Nanobody variants against a bacterial acyl-CoA synthetase

The starting design is a 117-residue nanobody that sits across loops, strands and a few helical residues of a bacterial acyl-CoA synthetase (AMP-forming)/AMP-acid ligase II. All structures and outcomes here are computed predictions, plausible but untested by experiment.

Target sequence: MITQTRTNDPIHLRVETVGRALPNVEVKIVEPGTNKEVPPGVQGELCTRGYHVMKGYYKNPDATKEAIDEDGWLHTGDLATMDENGYCRITGRLKDMIIRGGENIYPREIEEFLYKHPKIFDVQVVGIPDEKYGEEVMAWIILKEGETATAEEIREFCRGKISRHKIPRYIEFTDSFPMTASGKIQKFRLREMAKQRLGLTIK

Starting nanobody: QLQLVESGGGLVQAGGSLRLSCTASGLPVFMGWFRQGPGKEREFVASINLVSGIEYYVDSVKGRFTISRDNAKNTLYLQMNSLKSEDTAVYYCAAAIFYSSSNQYHWGKGTRVTVSS

In silico complex, binder last:
């Protein structure tokens, strides 16, 4: 635990902040790649340093060592912002970022918006290949029990409310999402399922 | 600012091979190859999301073209095998950085590939 968190249910993506660093825990937000710290309010990768990192090192030294840089910072793979008072808000996973025509698209933003749809129980947004833009936005949707909807109905819900390039080009409906034993959604499996249904080349 | 330098284009007979290179002056999060044939619009060929490691290929090059990277040299390669006349194009390297103000790919100048029959 590097900050306090409120969320206990991944289908409720409404947490505005996850709090500030615990005592004796250092946190910073860096630009991915350069590792330079960014100003307050700027999105980047959440990094942490302190006793909790060294405790993780003793339990699993090979995996922890690979994620810790030379200055002792663990690179969490989470995207976040931090305000001037040190309060962090998680904005997504670095590995989930979609790059459409040079535009960085963050699945969590779209997932949080689509969750507001009265028929949607849960949603996962992934990137898939696209001949024009390199990647394109796809939404996998679980509808509430007894509901029906079309892809066009979902796109119409988005029109005028989010930027056009963020509106999912591809929408598929499913009864469940593939998960790990710990309950973490496996987005790579959703991308594999997209290949099957749409005939896309995804590696 | 991010700058991209392509190389490796040339004239090759159908069935032959070429290897294109693109070296970036910055730290992109995405790199890829697009091409523009005579009288055609620029089209996607292959790419890699450098954060996720996911590679994408257009169907027309699947199995013939392979991307790879050298992170130490900040270089993306496109190995093009079993070349066909329809592969004739100017090949452009494209990249995106994490903090893009333009919401567009950064583009190289291109390298010409000509496939003769």
């Amino acid at each position: 635990m590097i900050t306090q968190t409120r969320t206990n249910d991944p289908i409720h993506l409404r947490v505005e902040t996850v709090g500030r660093a615990l005592p004796n825990v250092e946190v910073k937000i860096v630009e991915p790649g350069t590792n330079k710290e960014v100003p307050p309010g700027v999105q980047g990768e959440l990094c942490t340093r302190g006793y909790h990192v060294m405790k993780g090192y003793y339990k699993n030294p090979d995996a922890t060592k690979e994620a810790i840089d030379e200055d002792g910072w663990l690179h969490t793979g989470d995207l976040a912002t931090m305000d001037e008072n040190g309060y962090c808000r998680i904005t997504g996973r670095l590995k989930d970022m979609i790059i459409r025509g040079g535009e960085n698209i963050y699945p969590r933003e779209i997932e949080e918006f689509l969750y507001k749809h009265p028929k949607i129980f849960d949603v996962q947004v992934v990137g898939i290949p696209d001949e024009k833009y390199g990647e394109e936005v796809m939404a996998w949707i679980i509808l509430k029990e007894g509901e029906t909807a079309t892809a066009e109905e979902i796109r119409e819900f988005c029109r005028g409310k989010i930027s056009r390039h963020k509106i999912p080009r591809y929408i598929e409906f499913t009864d469940s999402f593939p998960m790990t034993a710990s309950g973490k959604i496996q987005k790579f499996r959703l991308r594999e399922m997209a290949k099957q249904r749409l005939g896309l080349t995804i590696k | 600012q991010l700058q991209l330098v392509e190389s490796g284009g040339g004239l090759v007979q159908a069935g032959g091979s070429l290897r294109l290179s693109c070296t970036a002056s910055g730290l992109p999060v995405f790199m890829g190859w697009f091409r523009q044939g005579p009288g055609k619009e620029r089209e996607f060929v292959a790419s890699i999301n450098l954060v996720s490691g996911i590679e994408y290929y257009v169907d027309s090059v699947k199995g013939r073209f392979t991307i790879s990277r050298d992170n130490a040299k900040n270089t993306l390669y496109l190995q093009m095998n079993s070349l066909k006349s329809e592969d004739t194009a100017v090949y452009y390297c494209a990249a995106a950085i994490f903090y893009s103000s333009s919401n567009q790919y950064h583009w190289g100048k291109g390298t010409r590939v000509t496939v003769s029959s």

Numbering runs sequentially along each chain, without an antibody scheme. Binder F98 lies against target P32, G44, L79 and M97, and its neighbor Y99 against E31, V38, V42 and Q43. Binder V29 and F30 cover target I99, binder N49 and Y56 hydrogen-bond to target E135, and binder Y105 rests on target G101 and G102. Each round alters the best design so far, called the template.

Round 1 makes V51I and S100Q, and predicted affinity is higher. Binder I51 meets target L94 and K95, as valine did. Binder S100 only grazed target G102, whereas the longer glutamine hydrogen-bonds to its backbone. Either substitution could be responsible, and both enter the template.

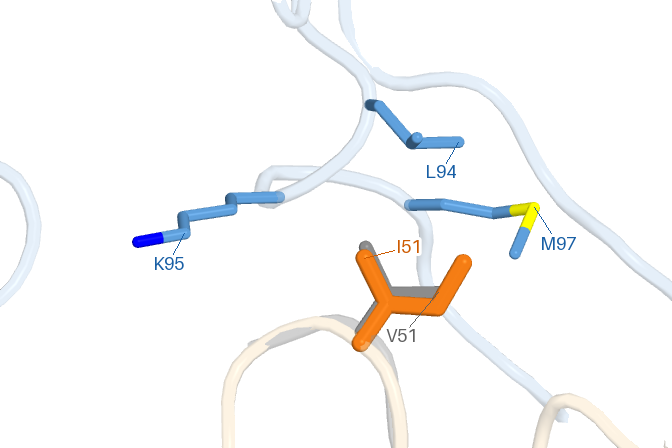
V51I beside target L94, K95 and M97, with the old side chain gray, the new one orange and target residues blue. These views use one predicted model apiece and draw its polar contacts as dashes; some don't hold up in repeat predictions, and the text doesn't count them.

Round 2 combines N49Y and Y56F, and the modelled interaction gets much weaker. The variant has no reliable placement. In the template, binder N49 hydrogen-bonds to the backbone of target M97, and binder Y56 to target E135 and the G127 backbone. Crowding at 49 or the missing hydroxyl at 56 could disrupt these bonds.

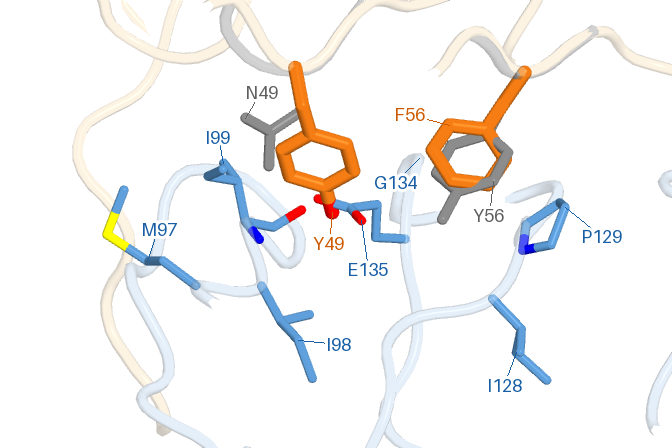
N49Y and Y56F overlaid on the template pose, near target M97, P129 and E135.

Round 3 tries N103Y, which the calculation strongly disfavors. Binder N103 sits against target E103, and with tyrosine no dependable complex emerges. The ring may be too bulky for a spot that suits a small polar amide.

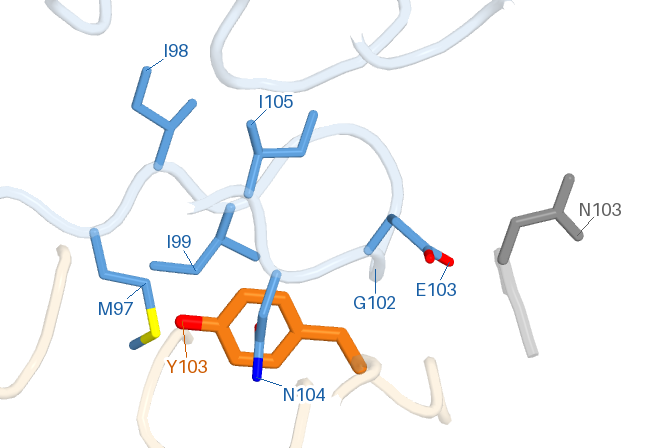
N103Y overlaid on the template pose, near target G102, E103 and N104.

With A96I in round 4, predicted affinity is lower. Binder A96 only brushes target I99 and G102, while isoleucine presses against both. The added contact brings no benefit, which suggests little room for a branched side chain, and alanine stays.

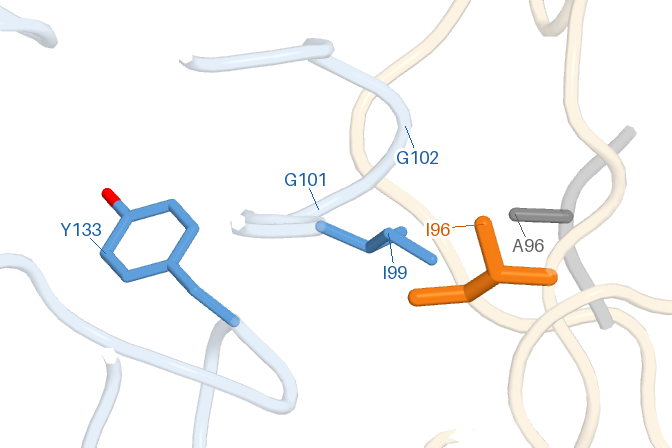
A96I beside target I99, G101, G102 and Y133.

Round 5 pairs I51D with Y56N, and predicted affinity is far lower. No convincing complex is found. Aspartate would put a charge against target L94, while asparagine removes the ring that lies on target I128, P129 and E135. Either loss of nonpolar surface could be costly.

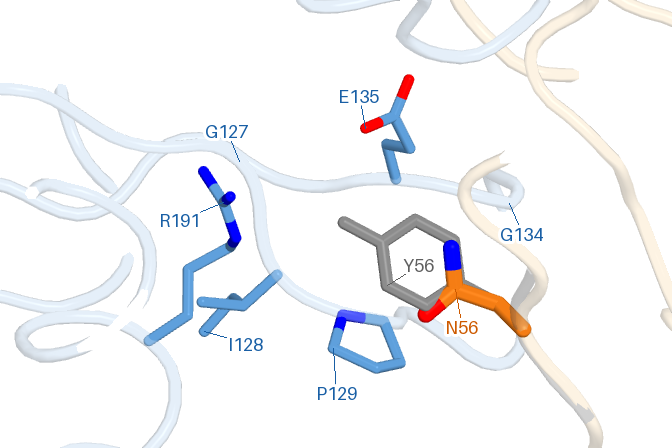
Y56N overlaid on the template pose, near target I128, P129 and E135.

F30I and F98L, in round 6, make the modelled interaction much weaker. The variant's position is uncertain. Binder F30 normally covers target I99, and binder F98 spans target P32, L79 and M97. Smaller aliphatic side chains may be poor replacements for these flat rings.

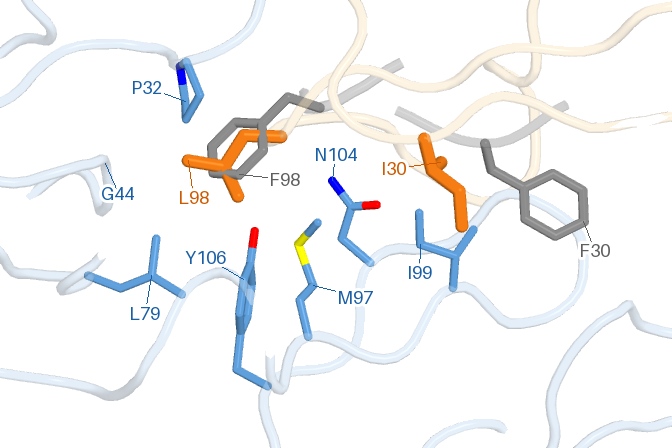
F30I and F98L with target P32, L79, M97 and I99.

Round 7 introduces N49E and Y99N and is heavily disfavored by the calculation. The nanobody finds no settled position. Glutamate cannot donate a hydrogen bond as binder N49 can, which may matter at the target M97 backbone. Asparagine at 99 is probably too small to cover target E31, V38 and V42.

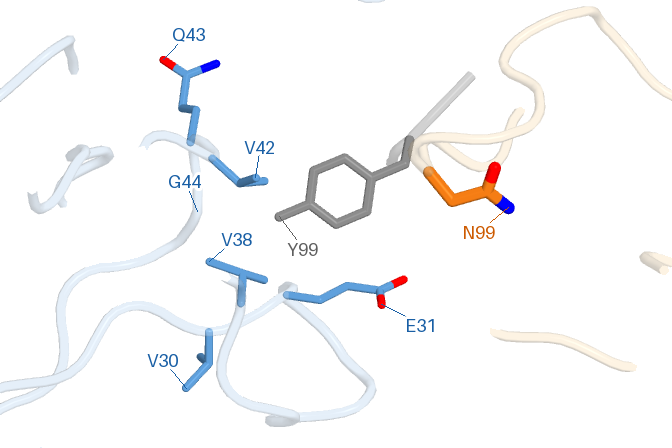
Y99N overlaid on the template pose, near target E31, V38, V42 and Q43.

In round 8, S52D and Y105F give a far lower predicted affinity. There is no trustworthy structure to inspect. Aspartate adds a charge where binder S52 skims target K95, and phenylalanine removes the hydroxyl from binder Y105, a residue that hydrogen-bonds to the backbone of target G101 and Y133. This round alone cannot separate the two effects.

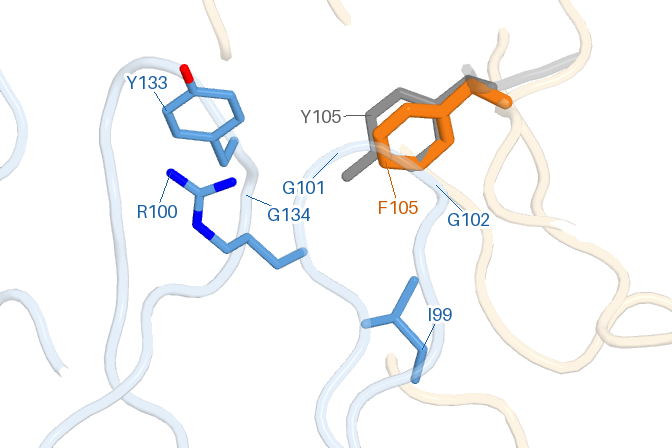
Y105F overlaid on the template pose, near target G101, G102 and Y133.

Round 9 makes Y105V alone, and the modelled interaction gets far weaker. The variant cannot be placed reliably. Glycines leave their backbone open for a ring to lie on, and valine is probably too short to cover target G101 and G102. The template is still the round 1 design.

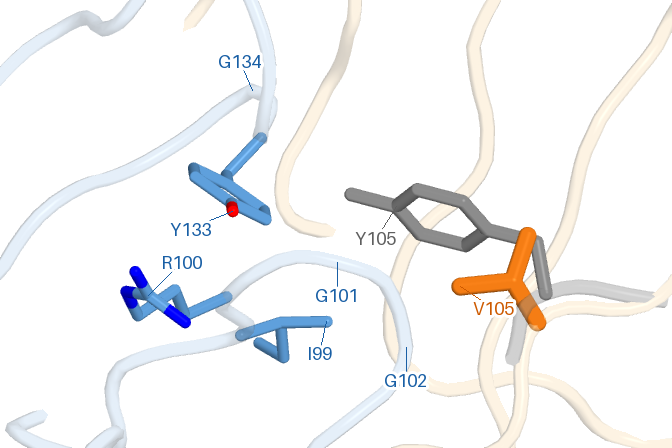
Y105V overlaid on the template pose, near target G101, G102 and Y133.

Round 10 joins I97G with Y105F and is favored by the calculation. Binder I97 hardly reached target N104, but glycine makes a backbone hydrogen bond to it, perhaps through added flexibility. Binder F105 lies on target G101, G102 and Y133 and bonds backbone to backbone with G101. Its hydroxyl thus seems dispensable here, casting suspicion on S52D in round 8, although that variant lacked G97. Both substitutions join the template.

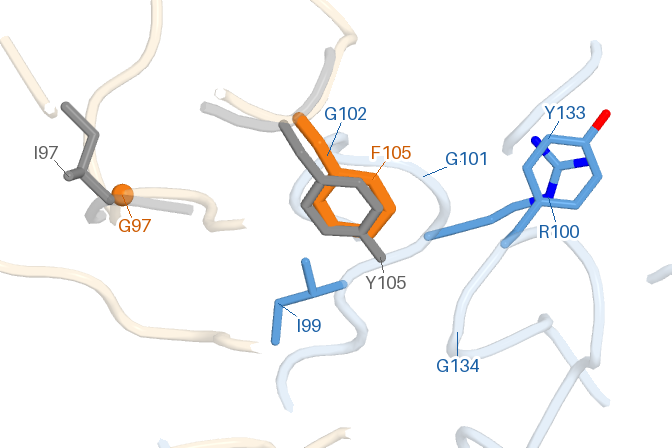
I97G and Y105F with target I99, G101, G102 and Y133.

Round 11 brings Y56W and Q104N, and predicted affinity is lower. Binder W56 still touches target P129 but loses tyrosine's packing and hydrogen bond with E135. The binder's new N104 gains a backbone bond to target G101 as binder F105 loses one. That looks like an even trade, leaving E135 as the likelier explanation. Neither substitution is kept.

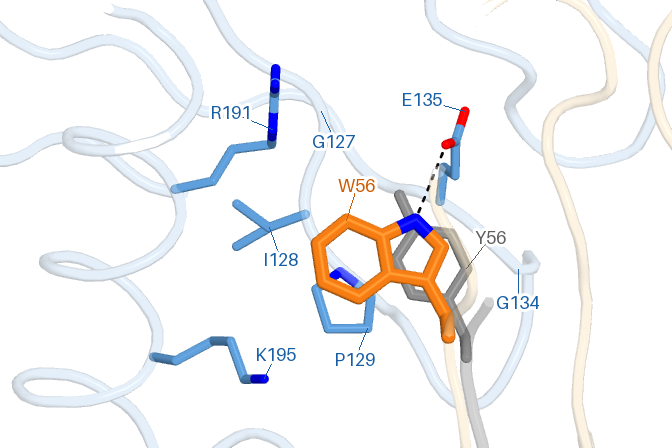
Y56W beside target I128, P129 and E135.

With I51M in round 12, the modelled interaction gets stronger. Methionine keeps the contact with target L94 and exchanges K95 for M97, so its flexible, unbranched chain may fit this hydrophobic patch better. Elsewhere, binder N49 settles against target E135, and binder Y99 leaves target V38. M51 is carried forward.

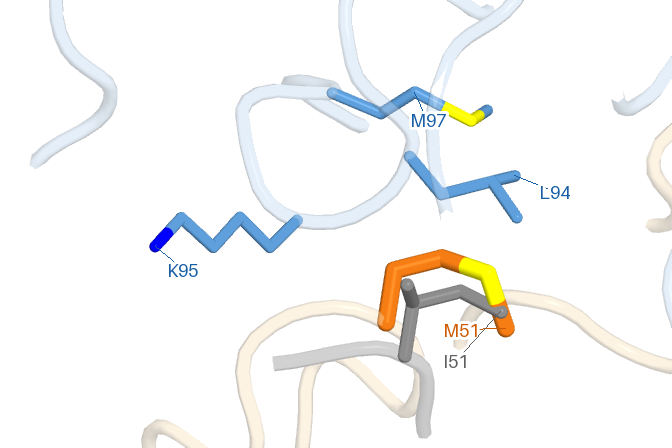
I51M beside target L94, K95 and M97.

Round 13 tests A96V with F105R, a pair the calculation strongly disfavors. Binder V96 adds contact with target I99, recalling isoleucine in round 4. Binder R105 keeps target G101 but loses G102, and binder F44 parts from target E131. Crowding at 96 and loss of the ring at 105 may both contribute.

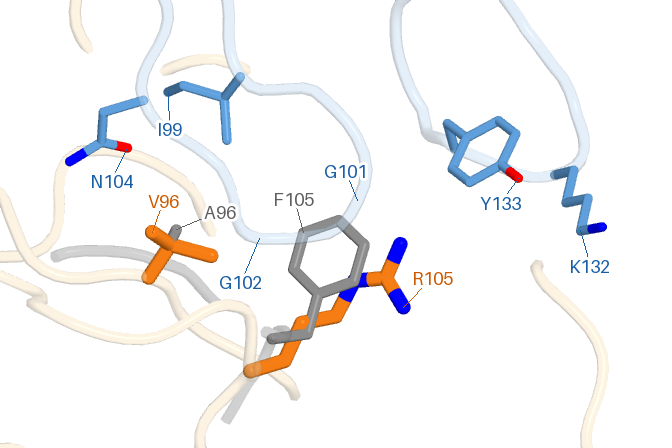
A96V and F105R with target I99, G101, G102 and Y133.

F30V and F98W follow in round 14, and predicted affinity is much lower. Binder V30 still meets target I99, while the larger W98 adds target E31 and L94 and a hydrogen bond to the Q43 backbone. However, binder Y99 loses its own bond to Q43, and binder G97 its bond to target N104. Tryptophan may displace its neighbors, though valine could share the blame.

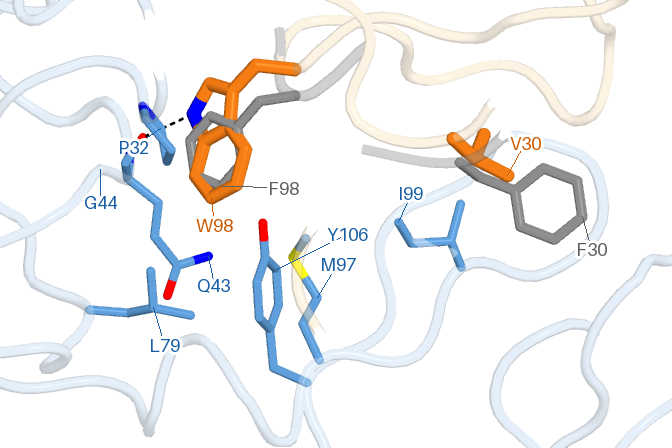
F30V and F98W with target P32, Q43, M97 and I99.

Round 15 combines F30V with F98V, and the modelled interaction gets much weaker. No clear binding arrangement emerges. Two small valines would probably leave gaps where the template's rings cover target I99 and the patch around P32, L79 and M97.

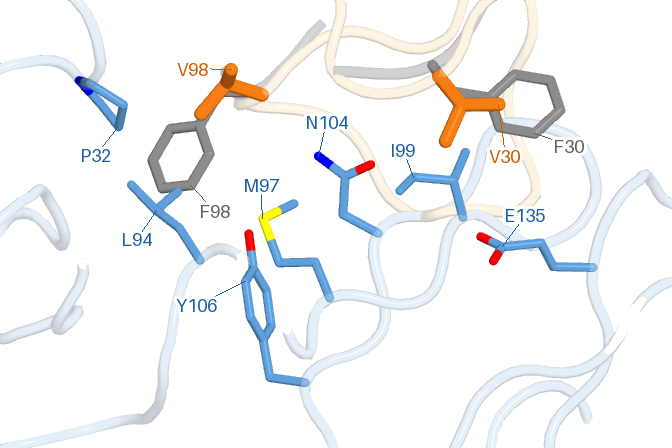
F30V and F98V overlaid on the template pose, near target P32, M97 and I99.

Round 16, with F30R and Y99P, is strongly disfavored by the calculation. The placement is again unreliable. Arginine would bring a charge to hydrophobic target I99. Proline constrains the binder loop and removes a tyrosine that touches target E31, P32 and V42 and bonds to the Q43 backbone. Either could explain the result.

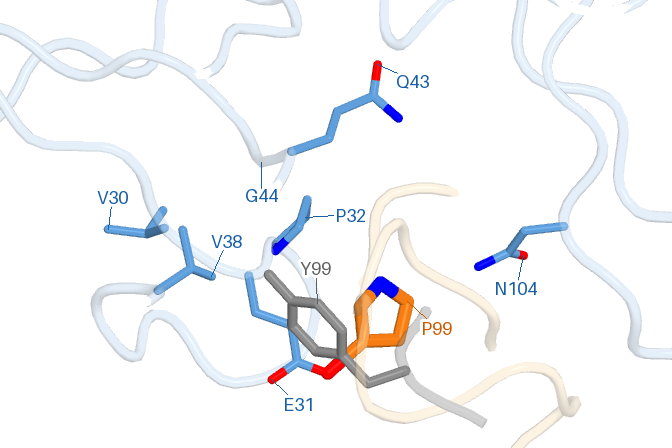
Y99P with target E31, P32, V38 and Q43.

The best design overall is the round 12 template, whose predicted affinity is far higher than that of the start and whose interface is modelled with confidence. Relative to the start, it carries V51M, I97G, S100Q and Y105F.

Final sequence: QLQLVESGGGLVQAGGSLRLSCTASGLPVFMGWFRQGPGKEREFVASINLMSGIEYYVDSVKGRFTISRDNAKNTLYLQMNSLKSEDTAVYYCAAAGFYQSSNQFHWGKGTRVTVSS

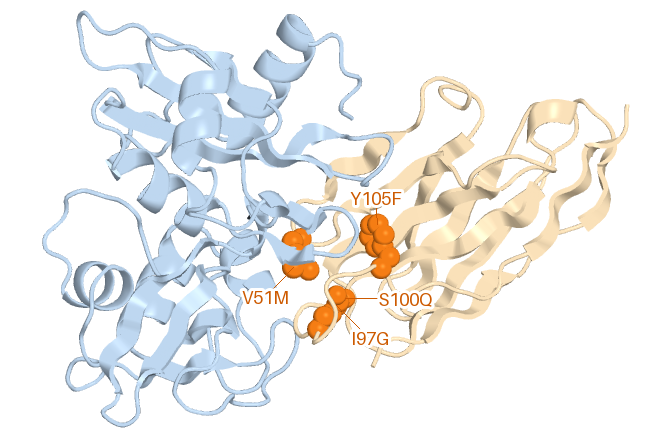
The whole final complex, with the target pale blue, the binder pale orange and side chains that differ from the start as orange spheres.

Against this target, the predictions favor an interface built on aromatic rings: binder F30 on target I99, F98 on the target's P32, L79 and M97 patch, Y99 by target V42 and Q43, and phenylalanine or tyrosine at 105 over target G101 and G102. They also favor binder N49 and Y56 hydrogen-bonded to target E135, a flexible hydrophobic methionine at 51, and small side chains at 96 and 103. Binder G97 and Q100 add hydrogen bonds to target N104 and G102, respectively.

The calculation disfavors branching at binder 96, tyrosine at 103 and loss of the ring at 105. It also disfavors variants that resize the rings at 30, 56, 98 or 99, or add charge at 30, 49, 51 or 52, although those substitutions come only in pairs and their individual costs remain uncertain.